Designing a nanobody against an alkylhydroperoxidase

Our target is an alkylhydroperoxidase from Hyphomicrobiales, with this sequence: MYADDYDVTIKDIQSTMGGVPSFVKQFPKAGLPGAWAEVKAIELSDKTALPPKVKSLISLAVAAQIPCNYCIWSDTRDAKRAGATEEEIQEAVAMSALTRHWSTIFNGMQVDFATFKKEMGGQ

Our binder is a nanobody, numbered sequentially along its chain, and it starts as: QVQLVESGGGLVQPGGSLRLSCAASRSISSVYVAGWYRQAPGKERESVASHLYGDYTNYADSVKGRFTISRDNAKNTVYLQMNSLKPEDTAVYYCTTENWLGDEKSWGQGTQVTVSS

A model of the two together, with the target as the first chain:
Amino acid sequence: MYADDYDVTIKDIQSTMGGVPSFVKQFPKAGLPGAWAEVKAIELSDKTALPPKVKSLISLAVAAQIPCNYCIWSDTRDAKRAGATEEEIQEAVAMSALTRHWSTIFNGMQVDFATFKKEMGGQ
Amino acid sequence: QVQLVESGGGLVQPGGSLRLSCAASRSISSVYVAGWYRQAPGKERESVASHLYGDYTNYADSVKGRFTISRDNAKNTVYLQMNSLKPEDTAVYYCTTENWLGDEKSWGQGTQVTVSS
């Protein structure tokens, strides 16, 4: 039942996170159980191949590109909790910027992809 | 509100070991961040060790290889095993827990660790 799934999800968020942020209650009720399950399975799980610091720094690099102020703030906090230094956080953002820089160059100069792959060690 | 009570502090000679315990007043979620901080006289409080979900741990550079944080959720207890103690480790040690949201952080009363000959 949708109502039971939603109520169970709210209780699980409360017990897991220590509270239910107001934005959770703005999320469409039908979708919340699935969205929460994804957060638990990927972000808050020790069954993933990636450890918390790596996950948080990847999310930060993505957030910087969107950009998403909510995501940047929370990913930075999560990275620090996971042991990331200020320098590591700066470098994650720098990697995001470096990727955007070269993406602009490659696409703007219309670099031939087959040639690119061959010259970069592919076949 | 989680209440925390530290124990296990005391006087120990350089090179010695101590095990600090932190008993929580109730069960807490595995995603709560547990930690140990310390404050030496005349210095600011500093993070020593932290424990995230799934046994992920982090340590201050000054204690890496010597200190180990662990967590026993069944006993609602967080531990700090301190080996190869140095005079520089002398401080009041505080246990902390923080919910994932970060709007509730609990501190214990502190336990004194003194490393002196």

Every structure and effect here comes from computing and comparing predicted interfaces, and none is measured.

Trial 1 changes E to W at position 98, in the binder's CDR3, and it ranks far worse than the start. E98 makes a salt bridge with target R81, whereas the tryptophan variant cannot be placed on the target with confidence. Losing the negative charge is a likely cause, though the added bulk may also matter.

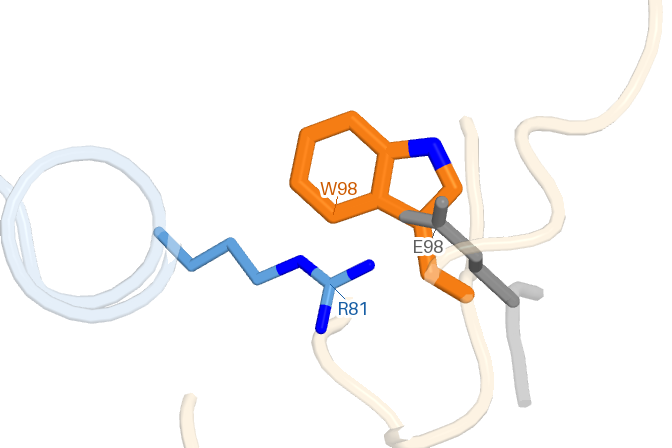
E to W at position 98 beside target R81, with the old side chain gray, the new one orange and the target blue. Only one of the repeated predictions is pictured each time, with dashes for its possible hydrogen bonds; the text goes by what most predictions agree on, which may be fewer bonds.

Trial 2 moves to CDR2, with Y to F at position 56. This ranks worse. Y56 rests against target D46, P51 and P2's counterpart in the following helix, P52, and removing just its hydroxyl leaves the modelled complex uncertain. Those packing contacts do not explain why the hydroxyl matters.

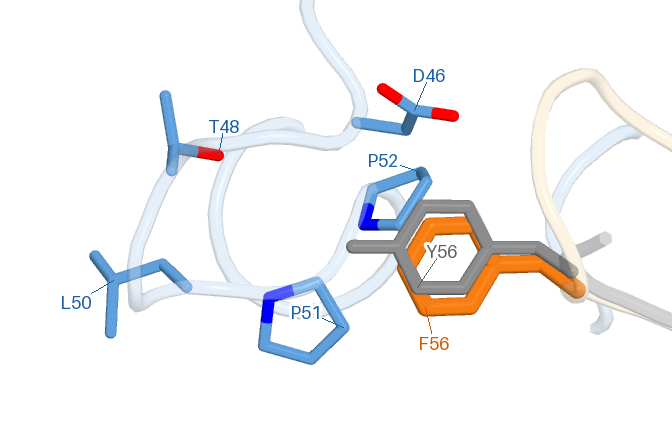
Y to F at position 56, near target D46, P51 and P52.

In trial 3 we have Y to G at position 56, which is predicted to be very damaging. Glycine leaves no side chain to cover the target's P51 and P52, and no reliable arrangement emerges. Aromatic rings pack well against prolines, which may be why phenylalanine costs less than glycine.

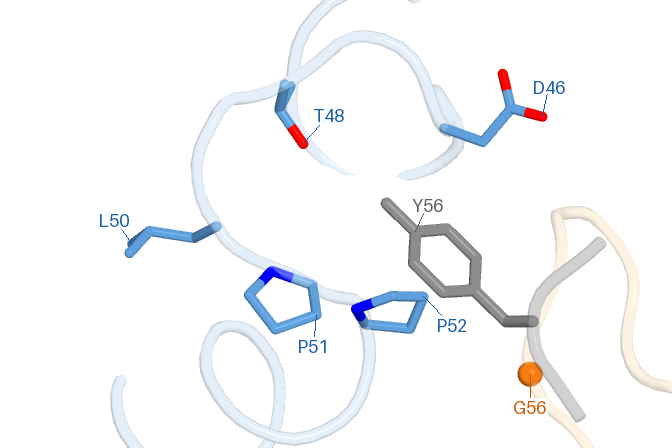
Y to G at position 56, with target D46, P51 and P52.

Trial 4, G to I at position 102 in CDR3, ranks worse. The glycine only grazes target R77 and R81, and with isoleucine the binder's placement becomes doubtful. Perhaps a branched side chain lacks room here, or the loop needs glycine's flexibility.

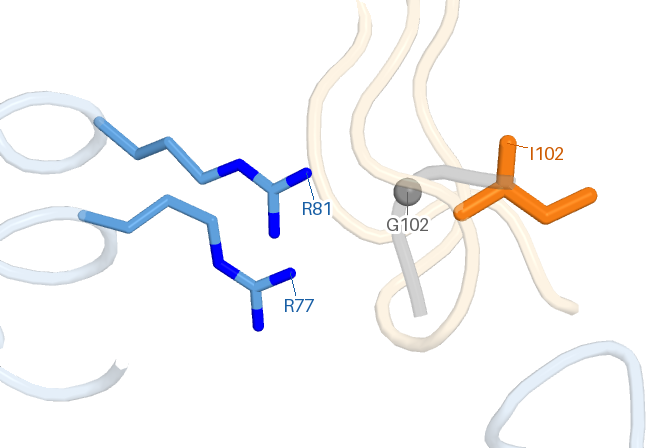
G to I at position 102, beside target R77 and R81.

Trial 5 combines G to L at position 54, Y to F at position 56 and E to Y at position 98. The result ranks far worse, with no dependable model of the complex. G54, in CDR2, lightly brushes target D46. We cannot apportion the blame, but the set repeats the unfavorable mutation of trial 2 and again removes the charge that pairs with target R81.

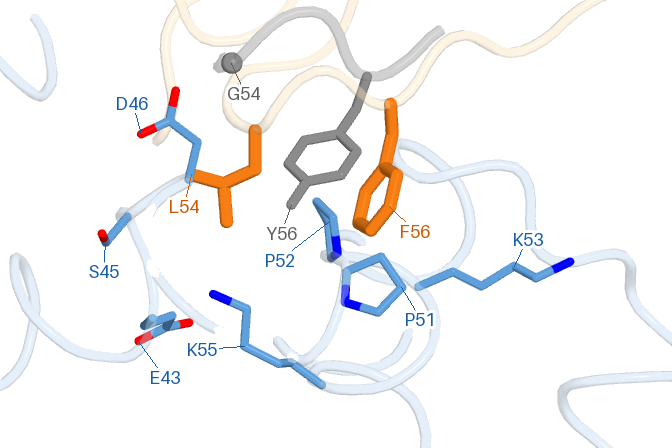
Y to F at position 56 and G to L at position 54, overlaid on the earlier pose near target D46, P51 and P52.

Trial 6 brings Y to Q at position 32, Y to F at position 56 and L to N at position 101, and together they are predicted to be very damaging. Y32, in CDR1, lies against target G18, while L101, in CDR3, touches target M17, G19 and P21. The new contacts are uncertain, but a polar asparagine plausibly suits that greasy patch poorly, and F56 is already a liability alone.

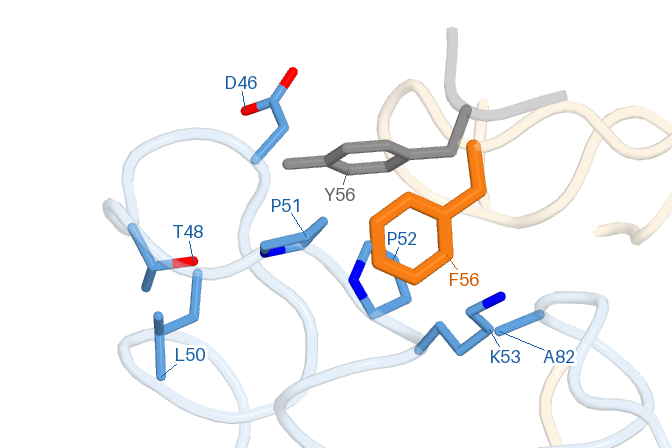
Y to F at position 56, overlaid on the earlier pose beside target D46, P51 and P52.

For trial 7 we take Y to F at position 32, N to D at position 99 and L to Y at position 101. This ranks far worse and gives no trustworthy placement. N99, in CDR3, hydrogen bonds to target R81 through its backbone, which aspartate could in principle also do, so the old contacts offer no clear explanation. The start remains the running best.

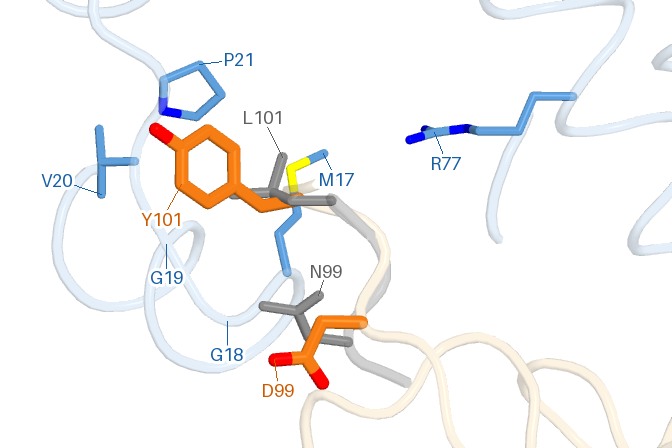
L to Y at position 101 and N to D at position 99, with target M17, G18, P21 and R77.

Trial 8 makes Y to T at position 32, S to G at position 50 and L to W at position 101, and it ranks better. T32 gives up the contact with target G18, and G50, in CDR2, loses a faint touch on target R81. W101 keeps leucine's contacts with target M17 and P21 and reaches further, to I13, F23, V24 and W36, although the backbone hydrogen bonds from binder positions 100 and 101 to target M17 drop out of this model.

The broad indole ring probably fills this hydrophobic patch more fully than leucine, but no variant isolates its contribution. All three mutations go forward in the new running best.

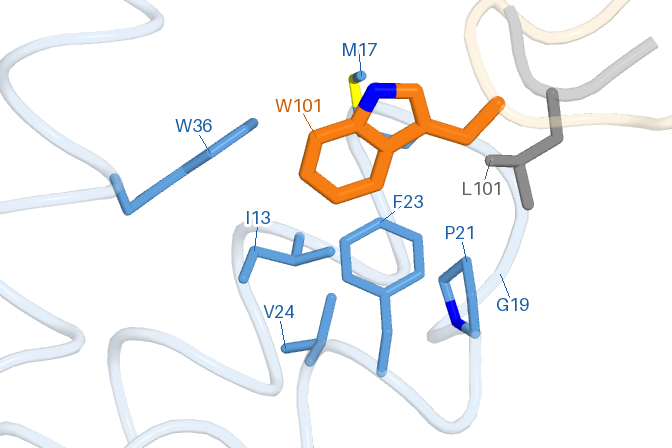
L to W at position 101, among target I13, M17, P21, F23, V24 and W36.

Trial 9 changes D to E at position 55, Y to E at position 56 and W to S at position 101. The combination is predicted to be very damaging, and its geometry is unresolved. D55, in CDR2, only skims target D46 at this stage. The likelier trouble is the loss of two rings, one from the target's P51 and P52 and one from its hydrophobic patch.

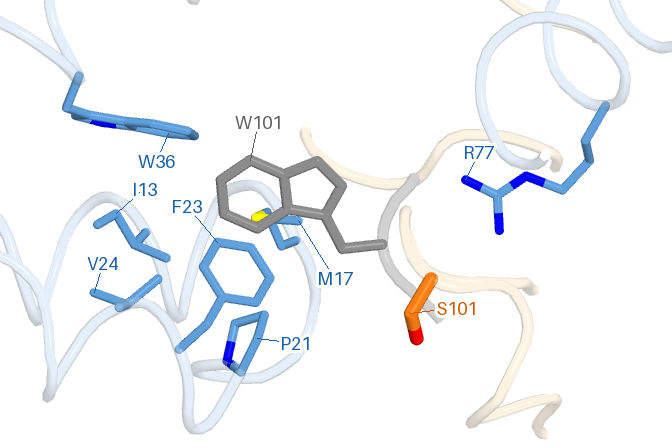
W to S at position 101, with target I13, M17, P21, F23 and W36.

Trial 10 is N to S at position 99, and it is predicted to be tolerated, ranking about the same. The asparagine sits against target M17 and G18, with a backbone hydrogen bond to R81, while serine hardly reaches any of them. Contacts also shift in CDR2, so either those compensate or this side chain contributes little. The running best keeps N99.

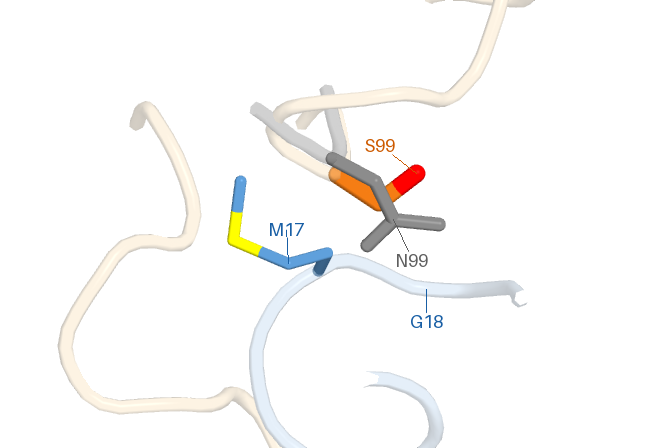
N to S at position 99, beside target M17 and G18.

In trial 11, G to S at position 50, Y to R at position 53 and N to T at position 99 together rank far worse. Y53, in CDR2, hydrogen bonds to the backbone of target E43 and nestles against L44, S45 and P52. A flexible, charged arginine may replace that ring poorly, though with three mutations and no reliable structure this remains an inference.

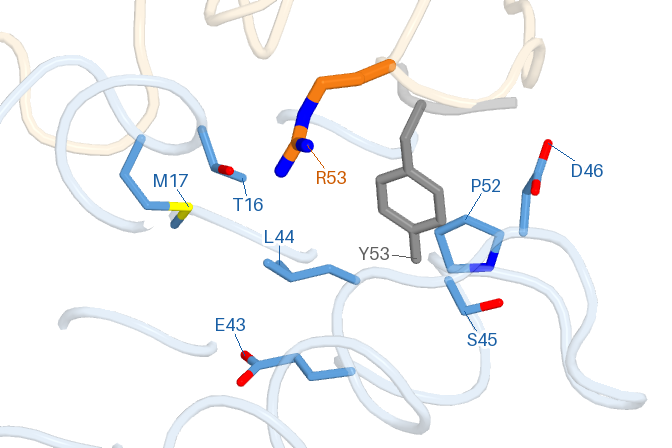
Y to R at position 53, near target E43, L44, S45 and P52.

Trial 12 introduces L to S at position 52, G to R at position 54 and N to G at position 99. It ranks far worse, and the binder finds no convincing position. L52, in CDR2, supplies nonpolar contact with target P52, R81 and A82, which a small polar serine would probably lose. Removing one glycine and adding another could also reshape both loops.

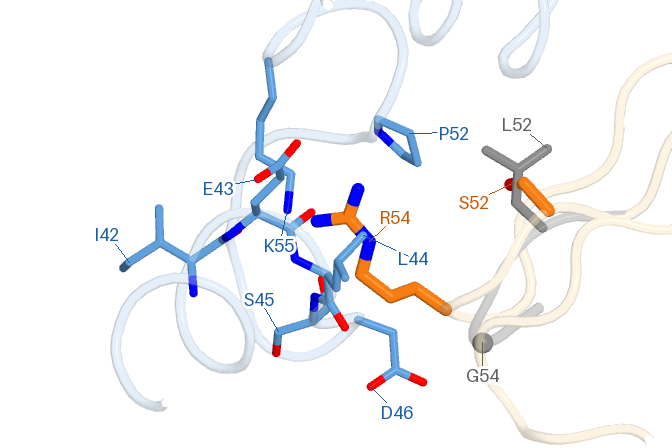
G to R at position 54 and L to S at position 52, overlaid on the earlier pose near target E43, D46 and P52.

Trial 13 stays within CDR2, with G to A at position 54, Y to A at position 56 and N to L at position 58. These are predicted to be very damaging. N58 hydrogen bonds to the backbone of target R81 and touches A82 and G83. We cannot trust the new geometry, but leucine's side chain cannot make that bond, and losing the ring at position 56 is already costly in trial 3.

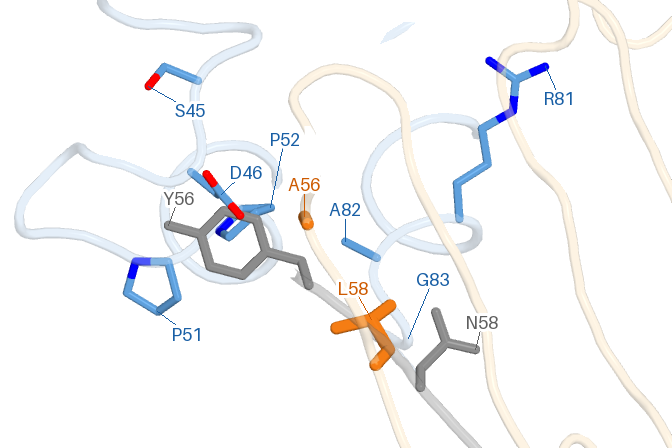
Y to A at position 56 and N to L at position 58, with target P51, P52, R81, A82 and G83.

Trial 14, E to D at position 104 in CDR3, leaves the ranking essentially unchanged. Neither residue holds a lasting contact with the target, so shortening the side chain presumably disturbs little. E104 stays.

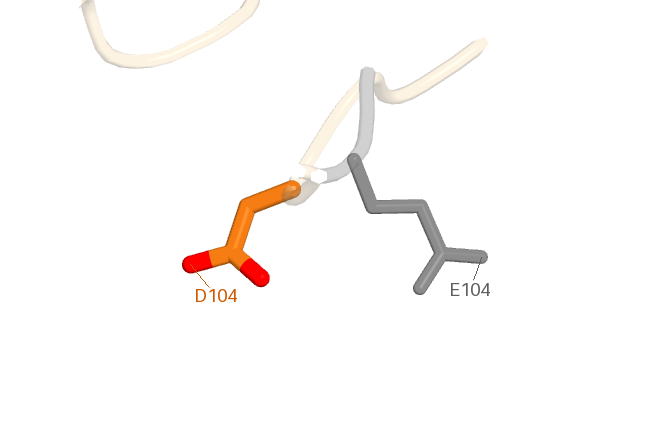
E to D at position 104, with no target residue close enough to draw.

Trial 15 combines Y to G at position 53, W to M at position 100 and W to I at position 101, and ranks far worse. W100, in CDR3, lies against target M17, L44 and D78. Three aromatic side chains leave the interface at once, and the complex is no longer well defined. Methionine and isoleucine may be too small to stand in for tryptophan, but the loss of Y53 could equally be responsible.

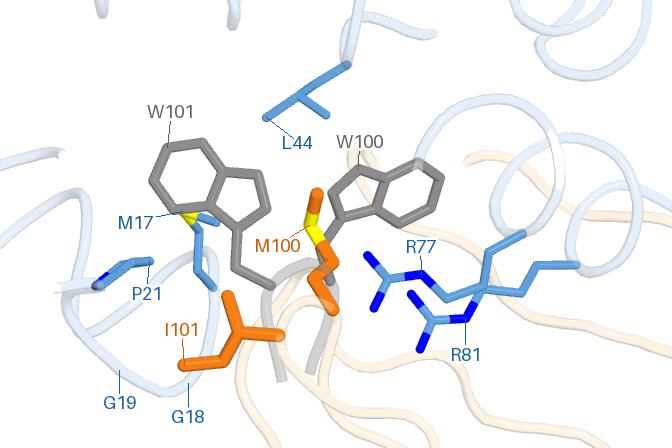
W to I at position 101 and W to M at position 100, near target M17, P21, L44 and R77.

Trial 16 changes V to Y at position 31, in CDR1, and is predicted to be strongly advantageous. Valine touches target T16 and L44. Tyrosine keeps both and adds M17 and K40, probably because its longer, flat side chain can reach the methionine and the lysine's hydrocarbon stem.

CDR2 adjusts as well. Binder Y56 leaves target D46 and P51 and gains a hydrogen bond to the backbone of A82, while binder D55 gains a backbone hydrogen bond to target D46, bringing their like charges close. Y31 joins the running best.

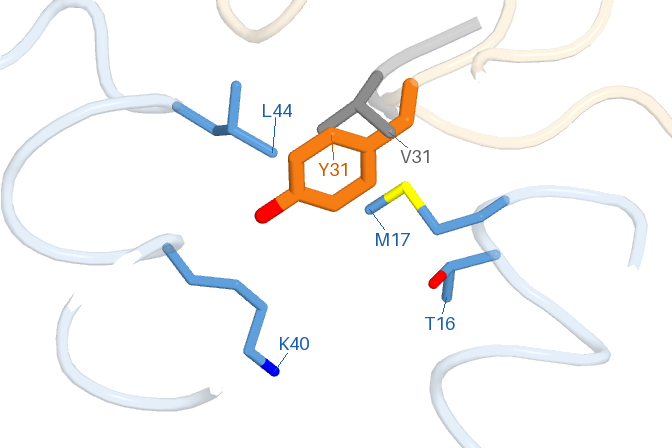
V to Y at position 31, among target T16, M17, K40 and L44.

Trial 17 takes S to T at position 29, V to A at position 33 and N to L at position 58. It ranks far worse. In CDR1, T29 preserves serine's packing and hydrogen bond with target T16, but A33 loses valine's contact with target R81. L58 still touches target A82 and G83, yet lacks the hydrogen bond to the R81 backbone, and binder Y56 loses its bond to A82. The damage seems to center on this end of the target helix, though we cannot assign it to one mutation.

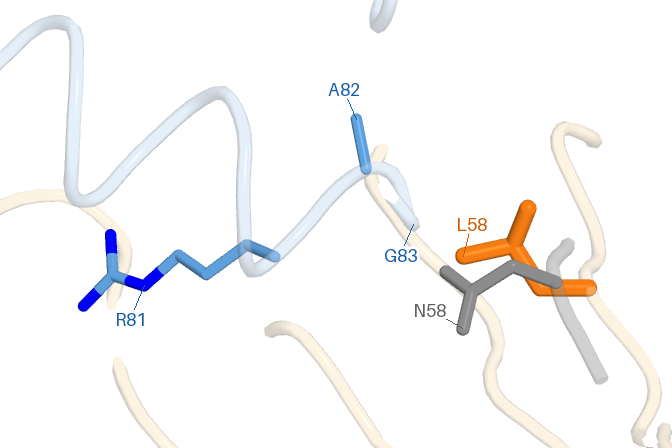
N to L at position 58, beside target R81, A82 and G83.

In trial 18 we have S to R at position 29, Y to F at position 53 and Y to S at position 56, a set predicted to be very damaging. The original residues hydrogen bond to the target backbone at T16, E43 and A82, respectively. The variant cannot be positioned reliably, but each mutation removes or relocates a hydroxyl, so all of those bonds may be at risk.

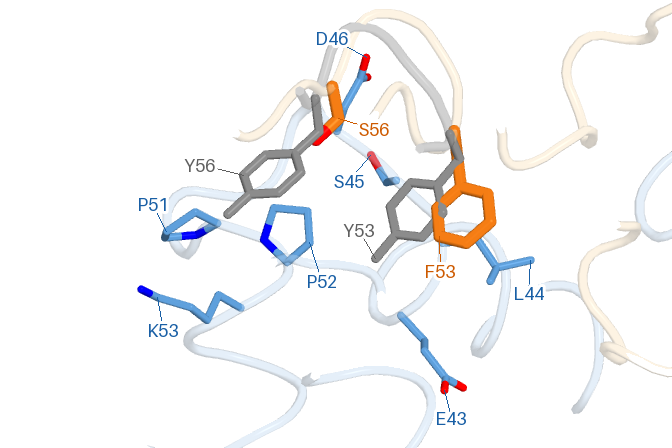
Y to F at position 53 and Y to S at position 56, with target E43, L44, P51 and P52.

Trial 19 reverses a charge in CDR2, D to K at position 55, and it ranks far worse. The aspartate sits near the like charge of target D46, but it also makes a backbone hydrogen bond to that residue and a salt bridge with target K47. Lysine loses both and only brushes D46. Binder Y31 also lets go of target K40, and binder Y56 of target A82. These losses apparently outweigh any relief from repulsion, and D55 stays.

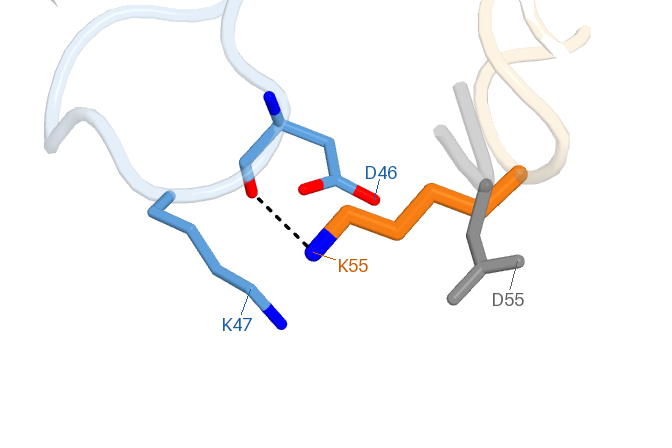
D to K at position 55, beside target D46 and K47.

The overall best is therefore the design from trial 16, which carries Y31, T32, G50 and W101. It ranks far better than the start, and its interface is predicted with confidence. Its sequence is: QVQLVESGGGLVQPGGSLRLSCAASRSISSYTVAGWYRQAPGKERESVAGHLYGDYTNYADSVKGRFTISRDNAKNTVYLQMNSLKPEDTAVYYCTTENWWGDEKSWGQGTQVTVSS

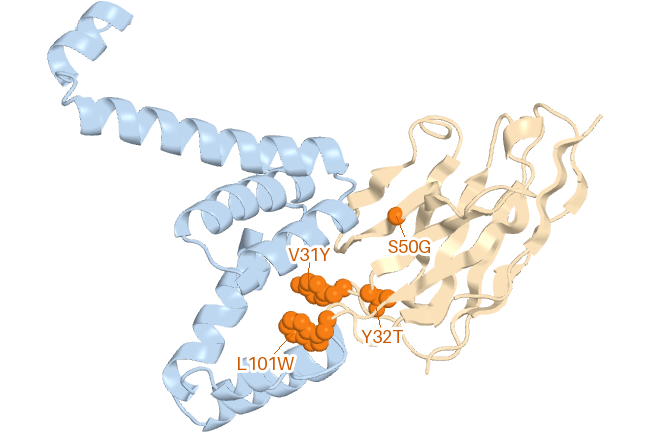
The final complex, with the target pale blue, the binder pale orange and the side chains that differ from the start as orange spheres.

So what does this target want from a binder? The predictions favor large aromatic side chains around target M17. Tyrosine at binder position 31 has the clearest support, since it is tested alone. Tryptophan at 101, reaching target I13, F23 and W36, and tryptophan at 100 also appear to carry the interface, although that evidence comes from combined mutations.

They also favor keeping the binder's tyrosines at 53 and 56 and asparagine at 58, which combine packing with hydrogen bonds to the target backbone. Acidic residues are preferred at 98 and 55, opposite target R81 and K47, with the binder's nonpolar V33 and L52 resting against that same arginine. Small changes at binder positions 99 and 104 are tolerated. What the predictions advise against is stripping the interface rings or their hydroxyls, breaking either salt bridge, or putting a bulky branched residue in place of the binder's G102.